Editing a minibinder against an ASCH domain-containing protein

An isoleucine on a helix of the target, an ASCH domain-containing protein from the Patescibacteria group, sits where both helices of a 75-residue minibinder meet its surface.

Target sequence: MKTWTLRFRAVDKKNFDELRSGIKAVETRAATIKYQPIEKGDTLIFVCGKDKFSKTISKKTHFKSIDAMFRKIPYKKIMPDLSSKEEAKKRYYSYPNYKEKIKEFGLLAFELK

Starting binder: SLTQPDKNFILQVPHSIKVFRENIARIIREGGSDTKEDIRKEIKRFKRQLSELKTDFKLEVAAEANGGKSTIYYQ

The two are predicted to dock like this:
């Protein structure tokens, strides 16, 4: 069982708070080399500024695409503030180089408990 | 004693090397007329990935020490 820190920018505080409350039940990352060693049973320590909390990974899934992921995981569990899959997809593509990263590596979904 | 960034980095680097070796083996196994160029591209990709891990490690160490600003975000 390993422990990992995932830091959020101040502008992403809403996503951090959604994780803390449990409204956001799934954390995702482009499946780059940095995140590939994270496994089921590991603990994620979420940090935003001076605030931190932890959650344990109950399930890790690698998806080839956003669409494949949304067929298995309701988008609301990942981005509960949005009203459509299309908005959620746009948000992913608003992150630096995420369209290219997702195309090359896919997405990791970490279901949290 | 190791810090949290140290613990994560120690796991990330060996994993990156393993993936690189697996990718090279795959390129050779599936090789065609472009095998040499595909190996060169994979070496460049590996060097870029290591550089990104090193940069991220430095930022994590700084963030841990200062309780401070983070450039690590949703990626």
């Amino acid at each position: 069982m390993k422990t990992w820190t995932l830091r959020f920018r101040a502008v992403d505080k809403k996503n951090f708070d959604e994780l803390r409350s449990g409204i956001k039940a799934v954390e995702t990352r482009a499946a780059t080399i940095k995140y590939q060693p994270i496994e089921k049973g590991d603990t994620l320590i979420f940090v935003c500024g001076k605030d931190k909390f932890s959650k344990t990974i109950s399930k890790k899934t690698h998806f080839k695409s956003i669409d494949a992921m949304f067929r298995k995981i309701p988008y609301k569990k990942i981005m509960p503030d949005l009203s459509s899959k299309e908005e959620a997809k746009k948000r992913y593509y608003s992150y630096p180089n995420y369209k290219e990263k997702i195309k090359e590596f896919g997405l990791l979904a970490f279901e949290l408990k | 004693s190791l810090t949290q960034p140290d613990k994560n980095f120690i796991l990330q680097v060996p994993h990156s090397i393993k993936v690189f070796r697996e990718n090279i083996a795959r390129i050779i196994r599936e090789g065609g007329s472009d095998t040499k160029e595909d190996i060169r591209k994979e070496i460049k990709r590996f060097k870029r990935q290591l550089s990104e891990l090193k940069t991220d490690f430095k930022l994590e160490v700084a963030a841990e020490a200062n309780g401070g600003k983070s450039t690590i975000y949703y990626q």

That isoleucine is target I33. Binder helix 1 runs from the target strand carrying T3 and W4 to I33, while helix 2 pairs charges with target E104, K34 and R7. The binder's tail loop lies near target R9, R29 and Y95. All structures and binding effects here are computed predictions, not measurements. Each round edits the parent, meaning the best binder so far.

1. Q4F with E60Q versus the parent: a large predicted advantage to the parent. Binder Q4, in helix 1, hydrogen-bonds to the backbone of target T3, and E60, in helix 2, forms a salt bridge with target R7. The variant cannot be placed reliably. Phenylalanine lacks the amide and glutamine lacks the charge, so either edit could be responsible.

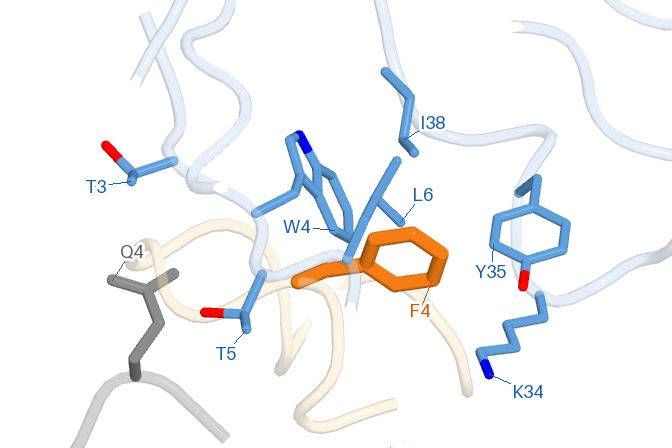
Q4F overlaid on the parent's pose, with the old side chain gray, the new one orange and target residues, including T3, W4 and T5, blue. These views use one predicted model apiece and draw its polar contacts as dashes; the text counts only contacts that most of the models share.

2. Our model estimates that Q12E greatly diminishes binding. In helix 1, Q12 rests on target W4 and hydrogen-bonds to the backbone of target K34. The variant has no dependable pose. Glutamate is similar in shape but cannot donate a hydrogen bond, which may be what this spot requires.

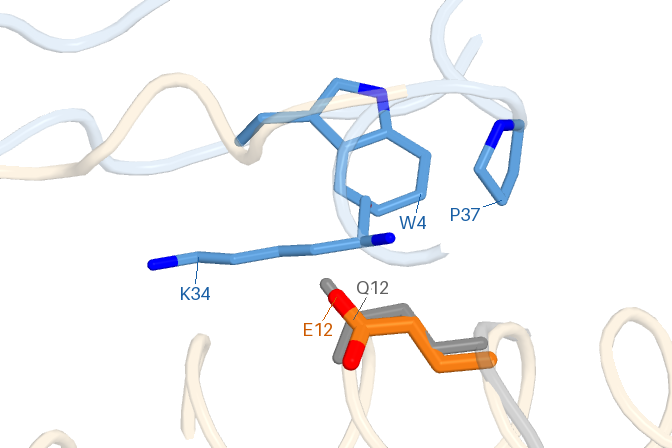
Q12E overlaid on the parent's pose, beside target W4, K34 and P37.

3. With Q4I in place, the binder is predicted to hold the target more loosely. Isoleucine gives up the hydrogen bond and packing at target T3 and finds no lasting partner. Binder N8 gains a bond to the backbone of target T5, and binder Q12 settles against target K34, but these apparently do not compensate.

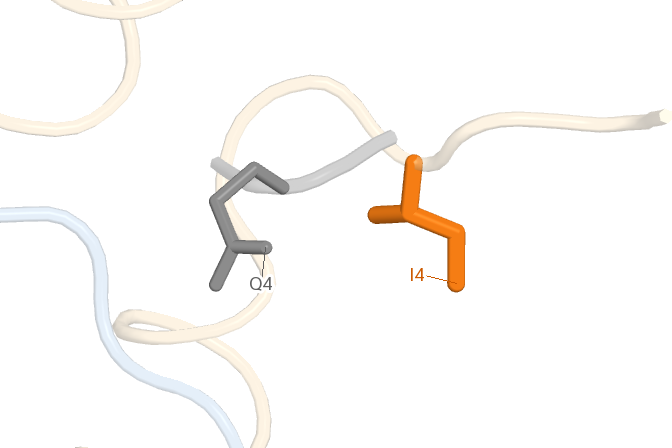
Q4I with the parent overlaid on the new pose and no target residue near enough to draw.

4. Y73M versus the parent: a predicted tie. In the tail loop, tyrosine lies against target R9 and P96, whereas methionine keeps only R9. The aromatic ring seems to add little here, and the parent stays.

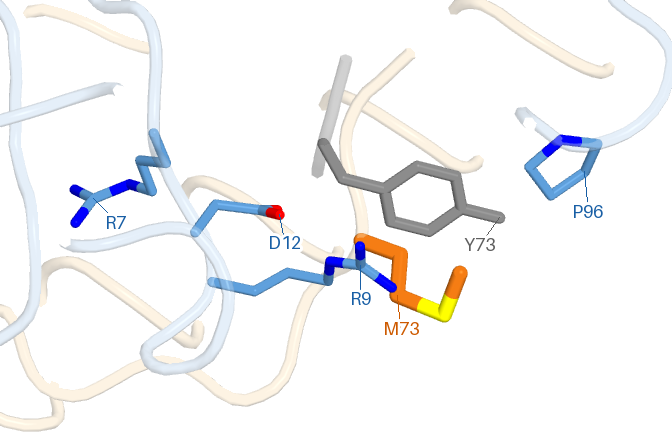
Y73M near target R7, R9, D12 and P96.

5. Our model estimates that Q12W weakens binding. The variant's placement is uncertain, so its contacts cannot be read. Tryptophan is probably a poor substitute for a slim amide that fits beside target W4 and bonds to the K34 backbone.

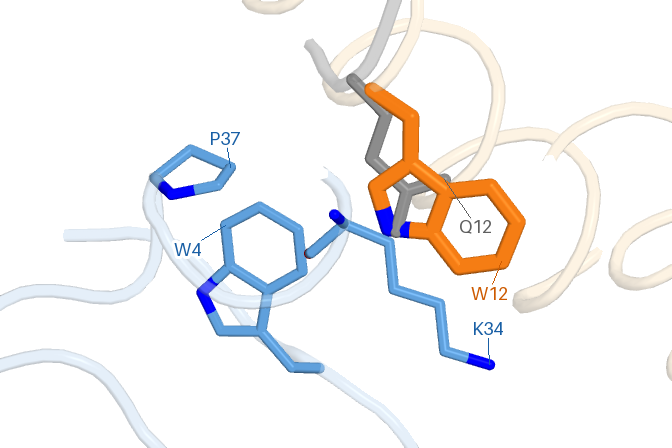
Q12W beside target W4, K34 and P37.

6. Once Q75G is made, the binder is expected to bind more tightly. Its last residue only grazes the target, near T32, Y35, Y98 and K101 before and E27, T28, R29 and Y95 after. Elsewhere, binder Q12 gains packing against target K34, while binder R45 loses it against target F105. These contacts do not clearly explain the gain, though glycine may let the tail settle more easily. This variant becomes the parent.

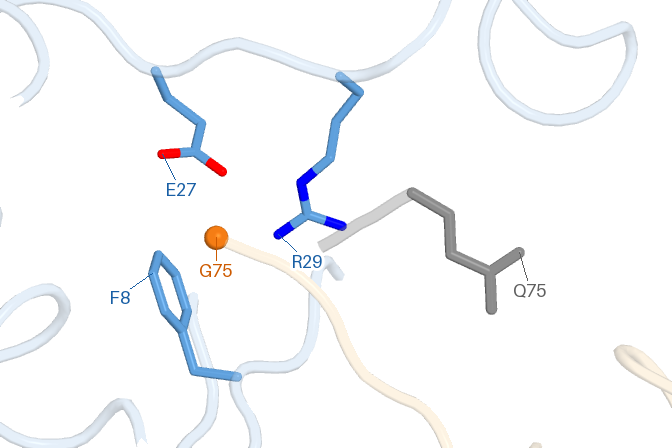
Q75G with the parent overlaid on the new pose, near target F8, E27 and R29.

7. Q49K versus the parent: the prediction strongly favors the parent. Q49, in helix 2, leans on target I33, and no trustworthy pose emerges with lysine. A positive charge may be costly against this hydrophobic side chain.

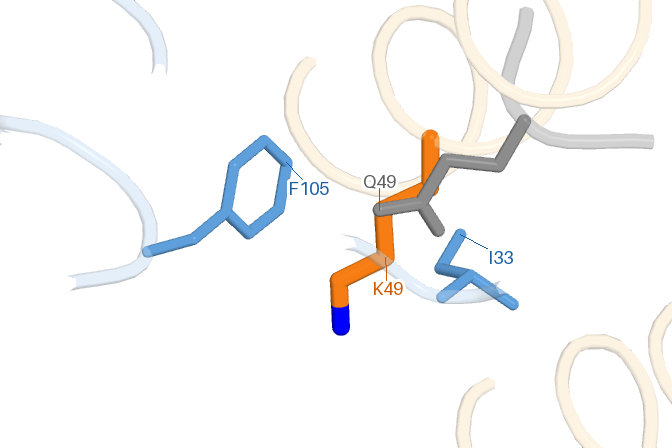
Q49K beside target I33 and F105.

8. Our model estimates that R48N reduces binding. In the current parent, R48 reaches from helix 2 to form a salt bridge with target E104. Asparagine makes no stable contact, presumably because it is short and neutral. Binder N8 also loses its bond to the backbone of target T3.

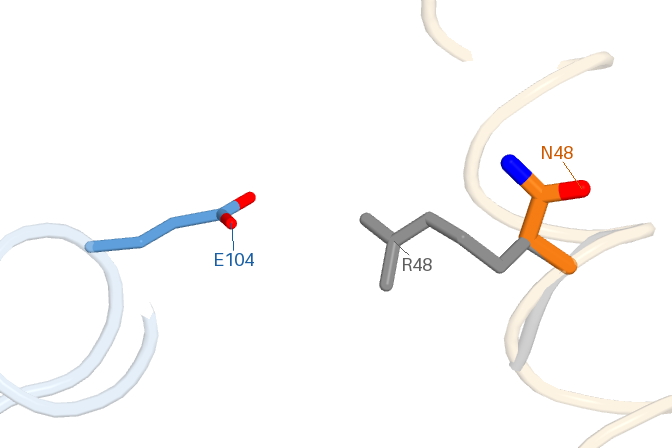
R48N near target E104.

9. With N8S and Y74N together, the binder is predicted to bind far more loosely. N8, in helix 1, bonds to the backbone of target T3 and touches W4. Y74, in the tail, lies against target R29 and P96 and bonds to R29 through its own backbone. The variant has no reliable pose. Both edits shorten contacting side chains, and their effects cannot be separated.

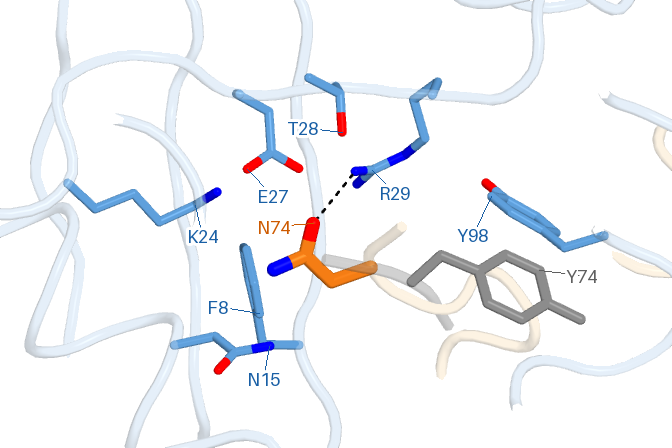
Y74N among target residues including F8, E27, R29 and Y98.

10. Q4L versus the parent: a wide modelled advantage to the parent. Leucine is close to glutamine in size, but its side chain cannot hydrogen-bond to the backbone of target T3. That loss plausibly matters in this parent, although the variant's pose is too uncertain to confirm it.

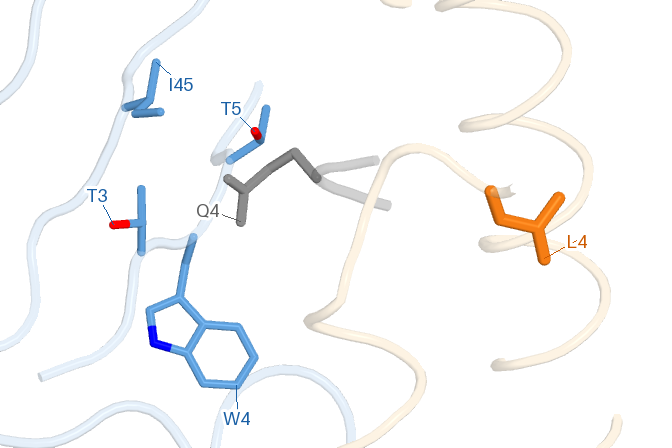
Q4L overlaid on the parent's pose, beside target T3, W4, T5 and I45.

11. Our model estimates that Q4D sharply lowers binding. Aspartate touches and hydrogen-bonds to target T5 instead of T3. Meanwhile binder N8 loses its bond to target T3, and binder Q12 comes off target W4. The shorter, charged side chain seems to disturb how helix 1 lines up with the strand.

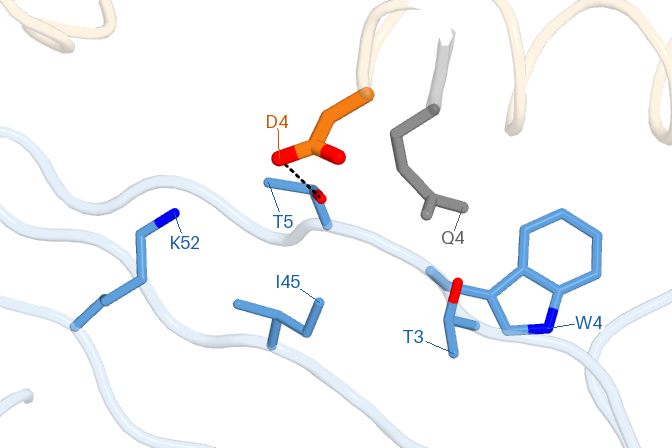
Q4D near target T3, W4, T5, I45 and K52.

12. Once D6E and E60D are made, the binder is predicted to bind much more tightly. Position 6, in helix 1, has no consistent target contact before or after. In helix 2, E60 packs and pairs with target R7, whereas D60 forms salt bridges with both R7 and target K34 and bonds to R7 through its backbone. Binder Q49 also gains contact with target F105. The shorter acid may fit better between the two positive charges, but neither edit is tested alone. Both pass into the new parent.

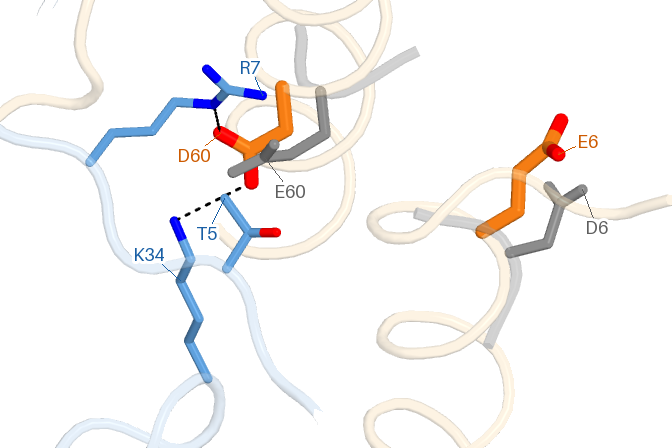
E60D and D6E, shown with target T5, R7 and K34.

13. Q4K versus the parent: the parent leads by a large computed margin. Glutamine still bonds to the backbone of target T3, while the lysine variant finds no convincing placement. Lysine can donate hydrogen bonds, so its length or its charge, on an already basic surface, may be the difficulty.

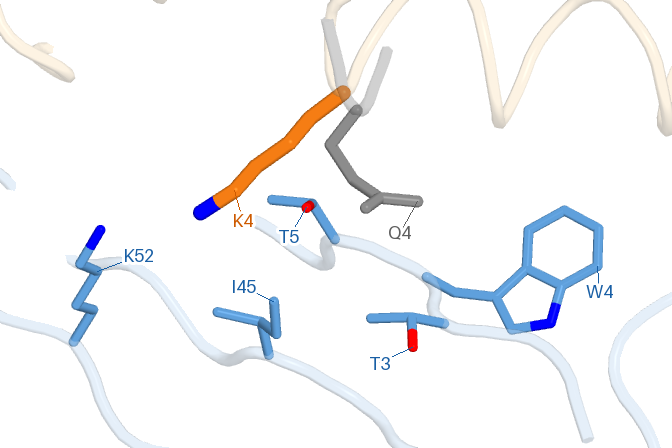
Q4K near target T3, W4, T5, I45 and K52.

14. Our model estimates that P5D boosts binding. Near the start of helix 1, proline only brushes target R7, but aspartate forms a salt bridge with it, a likely source of the gain. In addition, binder D60 packs against R7, binder Y74 meets target Y98, and the backbones of binder G68 and target G49 hydrogen-bond. P5D is carried forward.

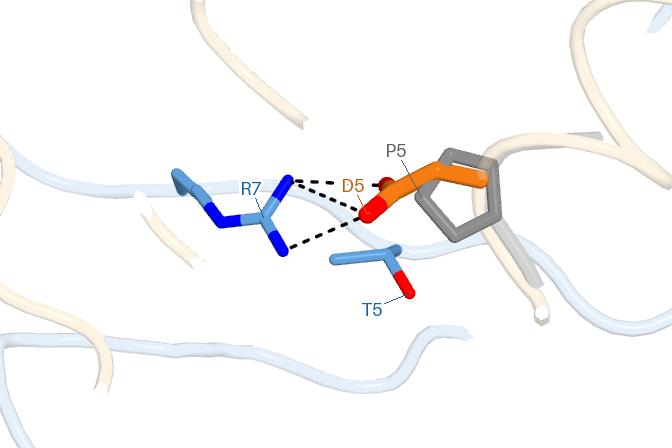
P5D beside target T5 and R7.

15. With Q4L and Y73P together, the binder is expected to bind about as before. L4 keeps the packing against target T3 without the hydrogen bond. P73 rests on target P96, whereas Y73 only skims target R9. Binder A63 loses contact with target R7, and binder G68 loses its bond to target G49. Leucine is tolerated here, unlike in round 10, which could reflect Y73P or the edits inherited since. The parent stays.

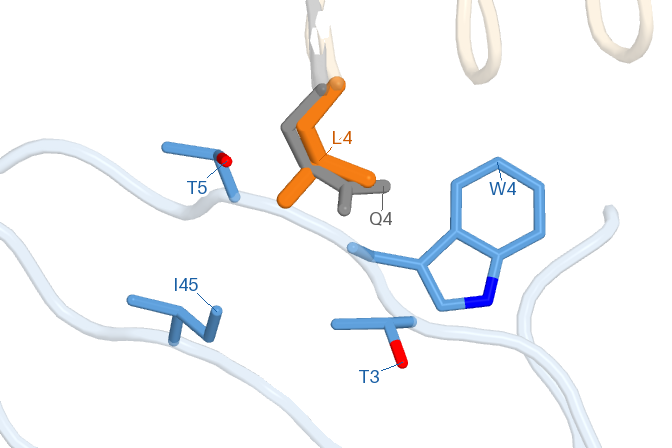
Q4L beside target T3, W4, T5 and I45.

16. Y74W versus the parent: about even in predicted binding. The tail's tyrosine lies against target Y95 and Y98, while tryptophan lies against target R7 and R29, and the bond from binder G68 to target G49 disappears. One set of ring contacts seems to substitute for another, and the edit is not kept.

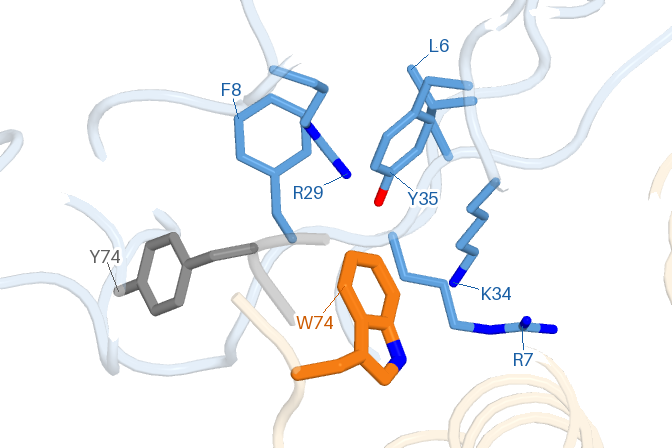
Y74W with the parent overlaid on the new pose, near target residues including R7, F8 and R29.

The best design is the variant from round 14, which carries P5D, D6E, E60D and Q75G. It is predicted to bind far better than the starting binder, and its interface is modelled with confidence.

Final binder: SLTQDEKNFILQVPHSIKVFRENIARIIREGGSDTKEDIRKEIKRFKRQLSELKTDFKLDVAAEANGGKSTIYYG

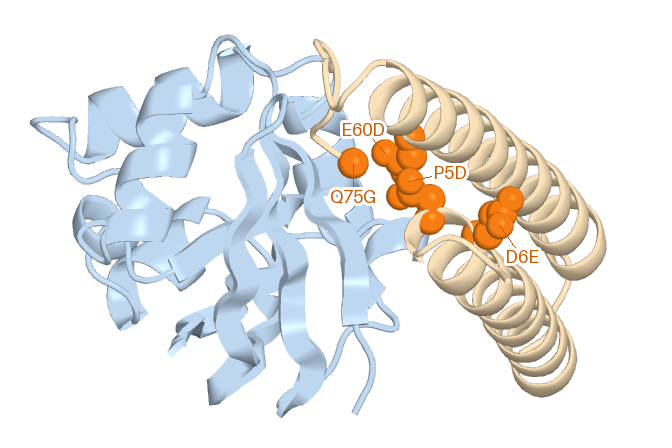
The final complex, with the target pale blue, the binder pale orange and the side chains that differ from the start as orange spheres.

The predictions favor a binder that meets this target's charges with opposite ones. Acids at binder positions 5, 60 and 64 surround target R7, those at 56 and 60 pair with target K34, and arginines at 45 and 48 face target E104. Aspartate is favored at 60, at least alongside D6E.

Along helix 1, they favor neutral amides at 4, 8 and 12 that hydrogen-bond to the target's backbone, although N8 is never edited alone. Binder H15, S16, V19 and Q49 cover target I33, while binder L11 and L53 supply hydrophobic packing. The tail does better ending in glycine and tolerates methionine at 73 or tryptophan at 74. The predictions argue against charge at 4, acid or bulk at 12, lysine at 49 and a short neutral residue at 48, and hydrophobic replacements at 4 at best break even.